The nanobody covered a patch of dephospho-CoA kinase where strands and loops run alongside short stretches of helix. Lysines and acidic side chains lay close together on this surface, interspersed with a few tyrosines and aliphatic residues.

Target sequence: MKIIGLTGGTGSGKSTVVLLLSQLTKAYIIDADKIGHQIILKGQPAYYDIIQHFGREILKEDGEINRKCLGKIVFSDKNSLKILNQITHPRIKEEILKKIEQIKKSYSSYNYIVIDAALLIEAQLHKIVDEVWVVYAEEEKRIQRIMKRDGLNMEQAANRIKAQMPWEEMKKYADQIIDNGKDEEFTLKQLKCIVSKDINF

Starting nanobody (VHH) sequence: QVQLVESGGGLVQAEGSLRLSCLVSGDAFSDYALGWYRQAPGKQREFVARIRADDRARYADSVRGRFTISKDNSKKTLYLQMGSLQPEDTAVYYCRLVSLDDYWGQGTQVTVSS

Predicted starting complex, target first:
């Protein structure tokens, strides 16, 4: 069993890779972005730590954290982002490690555990996996996909890409690169090649 | 654009040592993972070792503890130090750059005699 960190820029098609991999082999998917949302829910330890530092003004009417409001604060202030990450990243990692141990204890015959994380590298999750797989697509394809998916114009989609870790940095962390900029058959061929080297000796 | 040239193969006795080198042309050396694969006669090409651009190394179970992968960014050279060689290690060894365009060297023969 191999633990994979799967990441890629917005519009690269990470979800397509997850789907195709799950069709090829038995893989357990851990959605790290969902865990990140769950650990800041009302009543969670991180919820109270965030309020203590950022104040109650970041809350919505229902008492949950307004992620858009919090996002504006940390986008404009590096120190605030550092504090938020110090509060959240250890708890995300802890939850992922607990999940991995639960899967190992269940005696399941999974070939892969996949940590599906848009911010895999930024959250230092690449340090707890066996391999990092990076999903790639050309910027023009990503722009088109973001425009269609999110109803954005070209400038808005390009700005979303600019806000992320650039490809030139992200690729340095990759053990495998999966080009999802062409058709699904091309993506599947790459995945078959990677999986065959892990399973069929 | 990118060329990989292996060297350092040869004939060696069992329990011997050998060091393979792979010279990588172009600007891609420091940006991508680099690896060694091997193919014995009548068998499929198999993974041996890989080193990421951030210097993390991985090994196939069959070579763990015997082989060491390393790189020199200033010389654009990937290395494989092979120790405790056995006849089962006899193969053509290929250098690979893990990028969008899969780049492979031509291979270097390693023969381990009993």
């Amino acid at each position: 069993m191999k633990i994979i960190g799967l990441t890629g820029g917005t519009g690269s098609g990470k979800s397509t890779v997850v789907l195709l991999l799950s069709q090829l082999t038995k893989a357990y998917i851990i959605d790290a972005d969902k865990i990140g949302h769950q650990i800041i829910l009302k009543g969670q330890p991180a919820y109270y730590d965030i309020i203590q530092h950022f104040g109650r003004e970041i809350l919505k009417e229902d008492g949950e954290i307004n992620r858009k409001c919090l996002g504006k604060i940390v986008f404009s202030d590096k120190n605030s982002l550092k504090i938020l990450n110090q509060i959240t990243h250890p708890r995300i990692k802890e939850e992922i490690l607990k999940k991995i141990e639960q899967i190992k204890k269940s005696y399941s015959s999974y070939n892969y555990i996949v940590i599906d994380a848009a911010l895999l590298i930024e959250a230092q999750l690449h340090k707890i996996v066996d391999e990092v797989w990076v999903v790639y697509a050309e910027e023009e394809k990503r722009i088109q996909r973001i425009m269609k998916r999110d109803g954005l114009n070209m400038e808005q989609a390009a700005n979303r890409i600019k806000a992320q870790m650039p490809w030139e940095e992200m690729k340095k962390y990759a053990d495998q690169i999966i080009d999802n900029g062409k058709d699904e058959e091309f993506t599947l061929k790459q995945l078959k090649c990677i999986v065959s080297k892990d399973i069929n000796f | 654009q990118v060329q990989l040239v292996e060297s350092g193969g040869g004939l060696v006795q069992a329990e011997g040592s050998l060091r393979l080198s792979c010279l990588v042309s172009g600007d891609a050396f420091s940006d991508y993972a680099l690896g060694w694969y091997r193919q014995a006669p009548g068998k499929q090409r198999e993974f041996v070792a890989r080193i990421r651009a951030d210097d993390r190394a991985r090994y196939a179970d069959s070579v763990r503890g015997r082989f060491t992968i390393s790189k020199d960014n200033s010389k654009k050279t990937l290395y494989l130090q092979m120790g405790s060689l056995q006849p089962e290690d006899t193969a053509v060894y290929y250098c690979r750059l893990v990028s969008l365009d899969d780049y492979w060297g031509q291979g270097t023969q390693v023969t381990v005699s009993s």

Residues are numbered sequentially along each chain, without an antibody numbering scheme. All structures and effects described here came from computation, and none was measured by experiment.

In the starting model, the binder's CDR1 met the target's K171 and I177. CDR2 lay along target residues K172 to D175 and reached D130 and E131, while CDR3 rested against Y136, I177 and D179. The binder's framework Y37 touched the target's K197. Mutations were all in the binder, and each round built on the current lead, initially this design.

## Round 1: R58E/V98I

The R58E/V98I variant was predicted to bind the target far worse than the starting design. The binder's R58, in CDR2, had hydrogen-bonded to the backbone of the target's D130 and lain against D130 and E131, while V98 in CDR3 only grazed D175 to I177. The variant yielded no reliable model of the complex and was dropped. A glutamate facing acidic neighbours was a plausible cause, although V98I may have contributed.

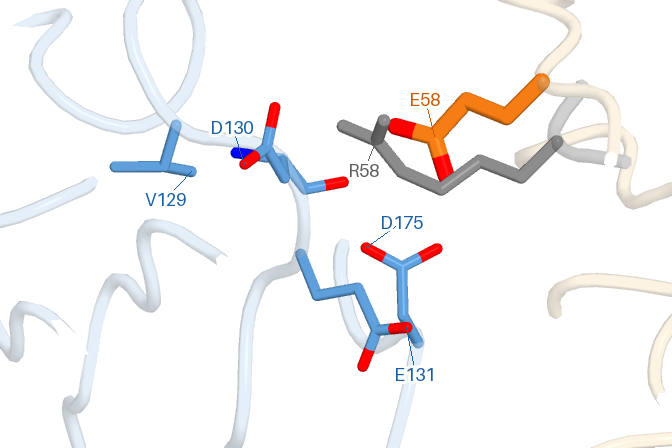
R58E near the target's V129, D130, E131 and D175, with the old side chain in gray, the new one in orange and target residues in blue. The close-ups each come from a single predicted structure, whose polar contacts are dashed; some don't hold up in repeat predictions, and the text doesn't count them.

## Round 2: R96E/D101N

Carrying R96E/D101N, the binder was expected to attach more firmly. In CDR3, R96 had placed a positive charge beside the target's K197, whereas E96 formed a salt bridge with it. The binder's V98 also settled against the target's Q176. Position 101 made no lasting contact as either residue, so the charge reversal was the likelier source of the gain, though it was not tested alone. This variant became the current lead.

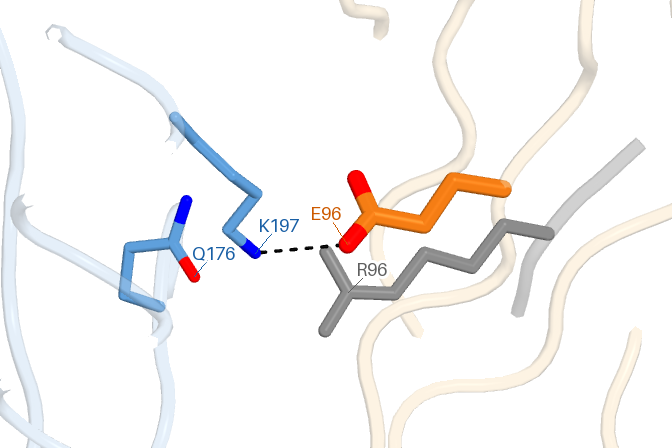
R96E with the target's Q176 and K197.

## Round 3: E96W/D102F

Against the target, the E96W/D102F form performed far worse in prediction than the current lead. Both CDR3 carboxylates had formed salt bridges with the target's K197, and with aromatic rings in their place, no dependable binding position emerged. Lost charge pairing and added bulk could each have been responsible. Neither mutation was kept.

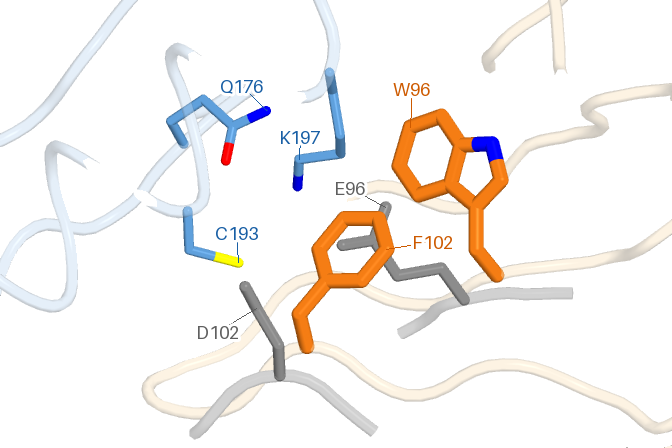
E96W/D102F near the target's Q176, C193 and K197.

## Round 4: D31W/Y32E

D31W/Y32E greatly destabilized the modelled complex. In CDR1, D31 had formed a salt bridge with the target's K171, and Y32 had rested against K171 and I177. The discarded variant still offered an acid and an aromatic ring, in reverse order, yet could not be placed on the target with confidence. Their exact positions apparently mattered.

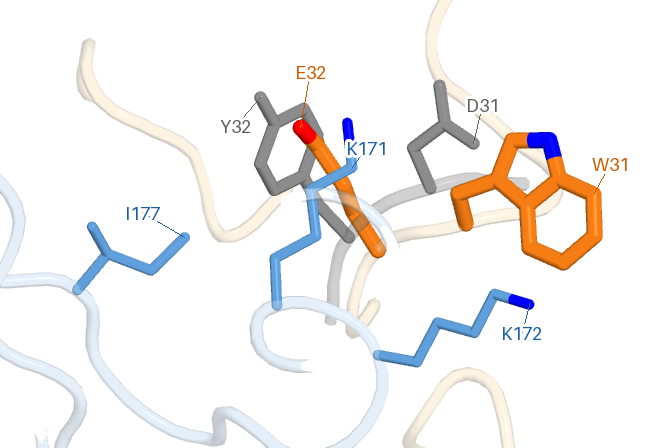
D31W/Y32E beside the target's K171, K172 and I177.

## Round 5: D31L/S99V

The D31L/S99V variant was computed to bind far worse, and the lead stood. Leucine could not reproduce the salt bridge from the binder's D31 to the target's K171, while valine enlarged a CDR3 residue that had only brushed I177. With no credible model of the bound state, the two effects could not be separated.

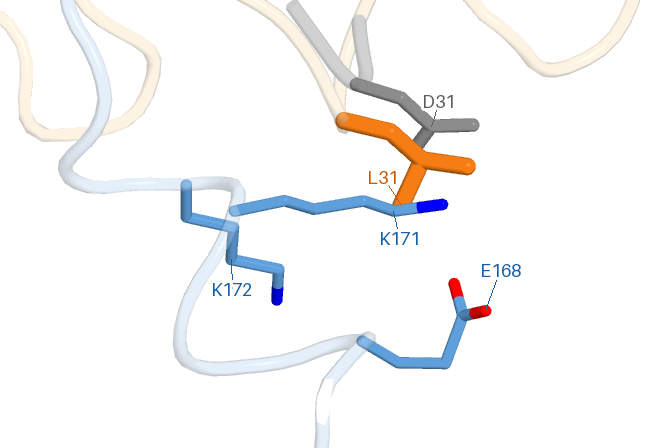
D31L among the target's E168, K171 and K172.

## Round 6: R58Y/S99M

With R58Y/S99M, the binder was expected to attach far less firmly. Its R58 had lain against the target's E131, and S99 at the edge of I177. The bound arrangement became uncertain and the pair was rejected. Tyrosine removed a positive charge from an acidic neighbourhood, while methionine may have needed more room than serine had.

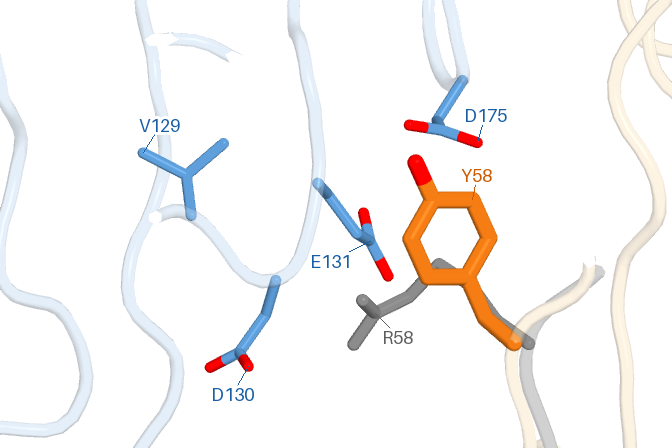
R58Y near the target's V129, D130, E131 and D175.

## Round 7: D31E/D102L

The D31E/D102L form performed worse than the current lead in the calculations and was set aside. The binder's E31 preserved the salt bridge to the target's K171, but lay close to the like-charged E168. L102 gave up the aspartate's salt bridge to K197 and found no other partner. Either change could have accounted for the decline.

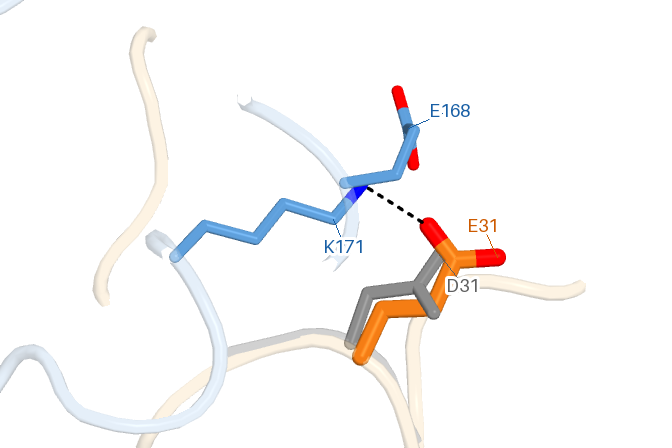
D31E with the target's E168 and K171.

## Round 8: D31S/R56D

D31S/R56D destabilized the predicted complex. S31 only skimmed the target's K171 and K172, forfeiting the salt bridge. In CDR2, R56 had sat near the like-charged K127, but D56 found no steady partner.

Other contacts shifted as well. The binder's Y32 gained a hydrogen bond to K171, R58 gained one to the V129 backbone, and D54 met Y173. Meanwhile, Y37 left K197, and R52 and D54 lost their hydrogen bonds to the backbones of Y173 and K172, respectively. The gains apparently fell short of the losses, and the lead was unchanged.

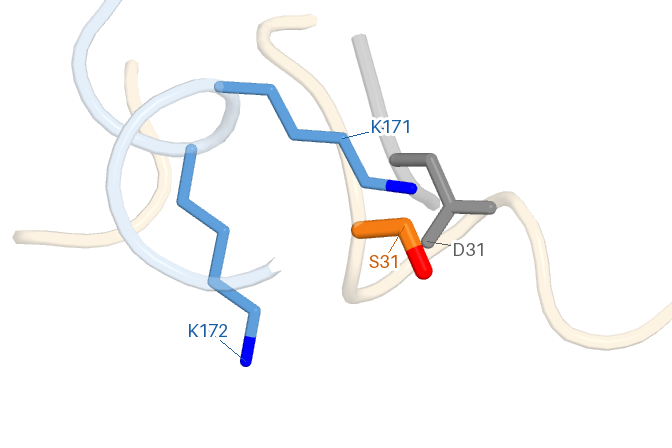
D31S beside the target's K171 and K172.

## Round 9: E96S

The E96S variant was predicted to bind worse and was not retained. Serine, short and neutral, lost the salt bridge to the target's K197, and the binder's D102 lost its bridge to that lysine too. This single mutation suggested that E96 did more than relieve the original arginine's repulsion: it supplied an attraction and perhaps held K197 within reach of D102.

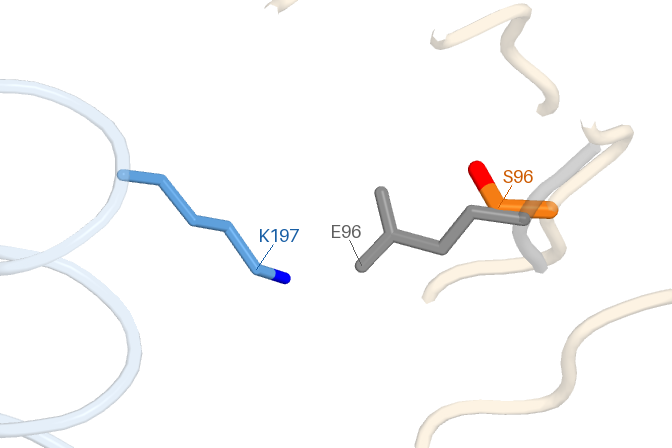
E96S and the target's K197.

## Round 10: R52T

Carrying R52T, the binder was expected to hold the target more firmly. R52 in CDR2 had lain along the target's Y173 to D175, with a hydrogen bond to the Y173 backbone and a salt bridge to D175. Threonine kept only a packing contact with D175. However, the binder's D54 now met Y173, while R56 reached H126 and took over the bond to the Y173 backbone. The smaller residue seemed to let the loop fit better, even at the cost of a salt bridge. R52T joined R96E/D101N in the current lead.

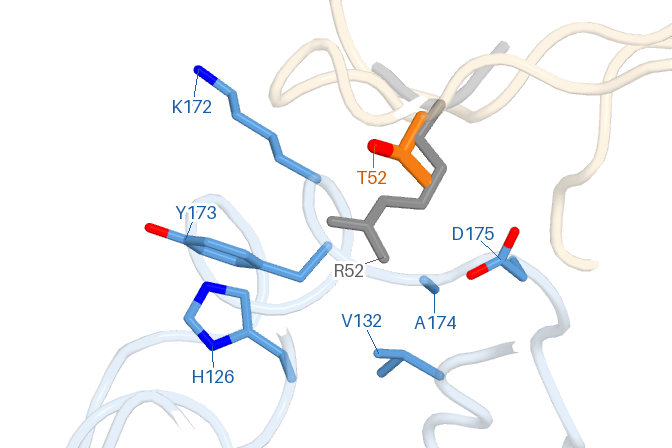
R52T amid the target's H126, V132, K172, Y173, A174 and D175.

## Round 11: D54H/S99V

In prediction, the D54H/S99V form fell far short of the current lead and was abandoned. D54 in CDR2 had made a backbone-to-backbone hydrogen bond with the target's K172 and touched Y173, while S99 had skirted I177. No trustworthy complex was obtained. Histidine may have disturbed the loop, but S99V had also been present in round 5 and was equally suspect.

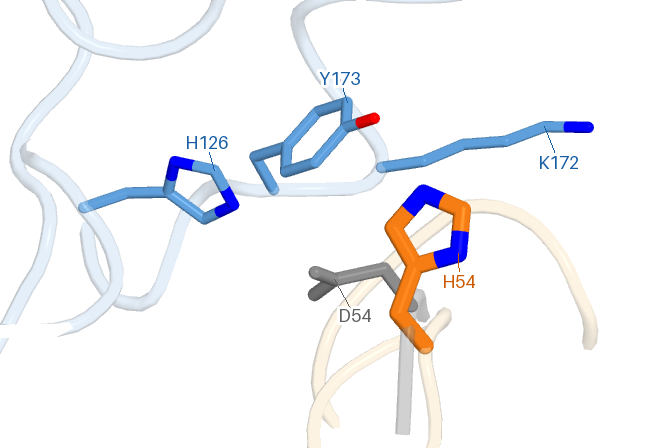
D54H near the target's H126, K172 and Y173.

## Round 12: Y32I/T52N

Y32I/T52N severely destabilized the computed complex, leaving its geometry unresolved. Isoleucine replaced the binder's ring that had spanned the target's K171 and I177, and asparagine put a longer polar group where threonine had fitted against D175. Either could have spoiled the fit, and neither was carried forward.

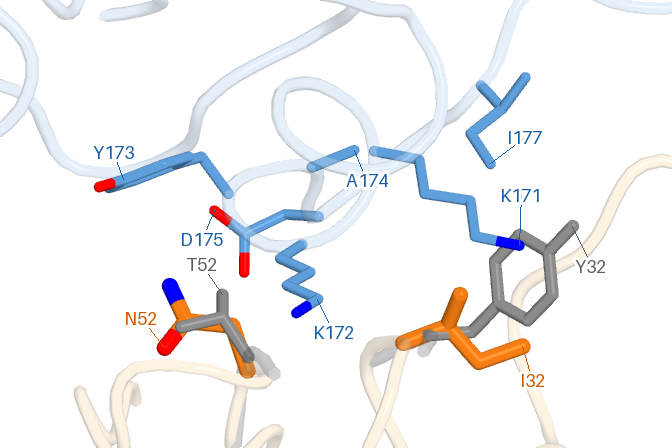
Y32I/T52N with the target's K171 to D175 and I177.

## Round 13: T52F

The T52F variant was predicted to bind far worse, so threonine stayed. This mutation alone, beside the target's D175, left the binder without a convincing placement. The site had accommodated a flexible arginine and favoured a compact threonine, which suggested that a rigid, nonpolar ring was ill suited to its shape and charge.

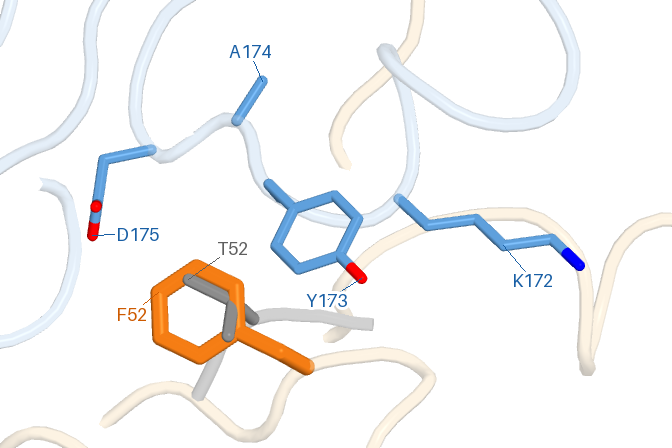
T52F beside the target's K172, Y173, A174 and D175.

## Round 14: R58K/V98I

With R58K/V98I, the binder was expected to attach less firmly, and the lead remained. K58 kept the hydrogen bond to the target's D130 backbone, touched that residue and added a bond to the V129 backbone. The binder's R56 also gained a salt bridge to D175. I98, however, only grazed D175 to I177, whereas valine had nestled against Q176. The contacts did not clearly explain the decline. Still, the milder loss than in round 1, which shared V98I, was consistent with a preference for positive charge at position 58.

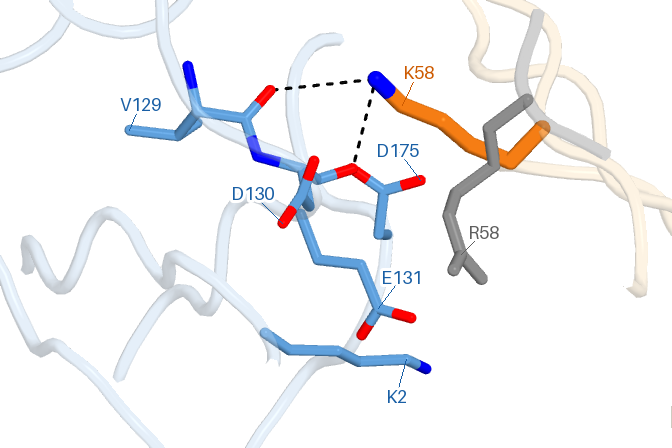
R58K with the target's K2, V129, D130, E131 and D175.

## Round 15: Y32L/S99G

The Y32L/S99G form fared worse than the current lead in the modelling and was dropped. The binder's L32 still touched the target's K171 but no longer reached I177, while G99 brushed I177 much as serine had. The shorter reach at position 32 was the visible loss, although glycine may also have loosened CDR3.

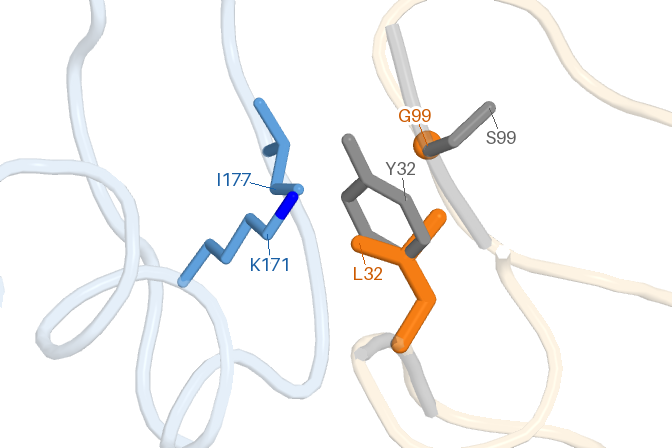
Y32L/S99G with the target's K171 and I177.

## Round 16: Y32V/L100H

Y32V/L100H greatly destabilized the predicted complex and was rejected. The binder's V32 retained contact with the target's K171 but lost I177. In CDR3, L100 had leaned against the ring of Y136, whereas the more polar histidine lay against D179. The binder's R56 also parted from H126. Losing two hydrophobic contacts together plausibly explained the size of the drop.

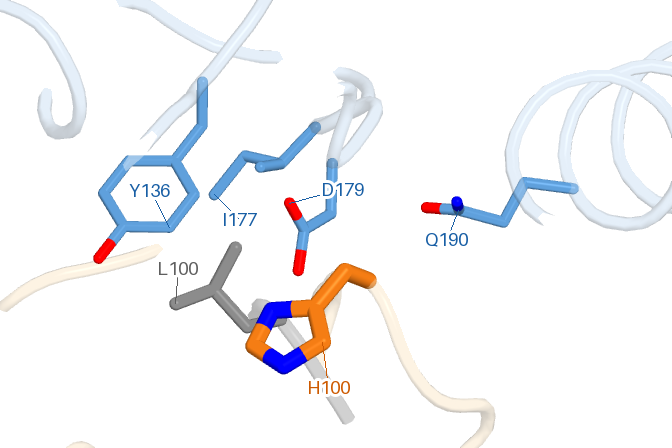
L100H near the target's Y136, I177, D179 and Q190.

## Round 17: A53G/R56T

The A53G/R56T variant was predicted to bind better and became the current lead. In CDR2, G53 kept the backbone hydrogen bond to the target's K172 while losing alanine's packing against it. T56 gave up arginine's contact with H126 and its bond to the Y173 backbone, and the binder's R58 moved against D130. With more contacts lost than gained, the improvement had no clear explanation. Smaller residues may have eased strain in the loop, but neither mutation was tested alone.

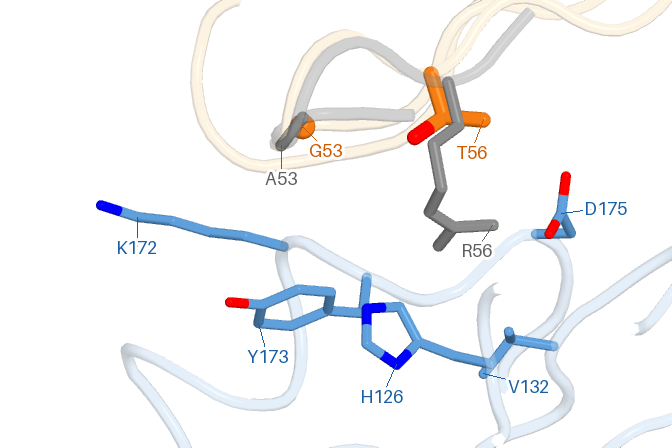
A53G/R56T among the target's H126, V132, K172, Y173 and D175.

## What the predictions favoured

The best design overall carried R52T/A53G/R56T/R96E/D101N. It was predicted to bind far better than the starting nanobody, and its interface was modelled with confidence.

Final sequence: QVQLVESGGGLVQAEGSLRLSCLVSGDAFSDYALGWYRQAPGKQREFVARITGDDTARYADSVRGRFTISKDNSKKTLYLQMGSLQPEDTAVYYCELVSLNDYWGQGTQVTVSS

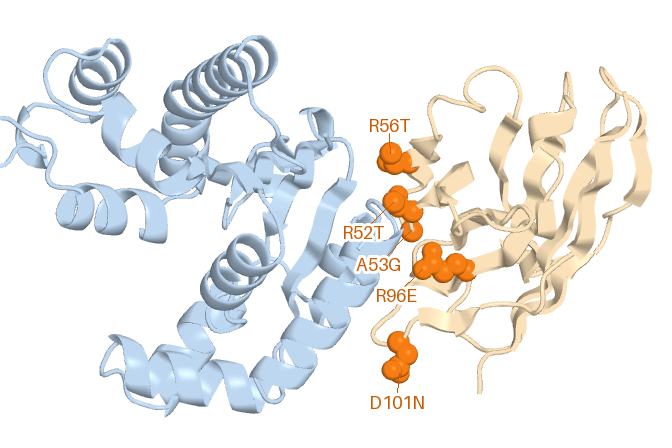
The final complex, with the target in pale blue, the binder in pale orange and side chains that differ from the start as orange spheres.

The predictions favoured charges matched to each part of the surface. Acids at binder positions 96 and 102 paired with the target's K197, which framework Y37 also touched. D31 paired with K171, despite the nearby E168. Over the acidic patch, the binder's R50 formed salt bridges with E131 and D175, and R58 bridged to D175 while hydrogen-bonding to the D130 backbone.

Nonpolar contact came from the binder's Y32, long enough to span K171 and I177, from V98 against Q176 and from L100 against Y136. In CDR2, the models preferred compact residues, with threonine at 52 and the G53/T56 combination, while G53 and D54 held the target's K172 backbone to backbone.

The clearest things to avoid, each shown by a single mutation, were a short neutral side chain at binder position 96 and a bulky nonpolar ring at 52. Variants that replaced D31, Y32, R58 or D102, or enlarged S99, also consistently had weaker predicted binding, although that evidence came from paired mutations.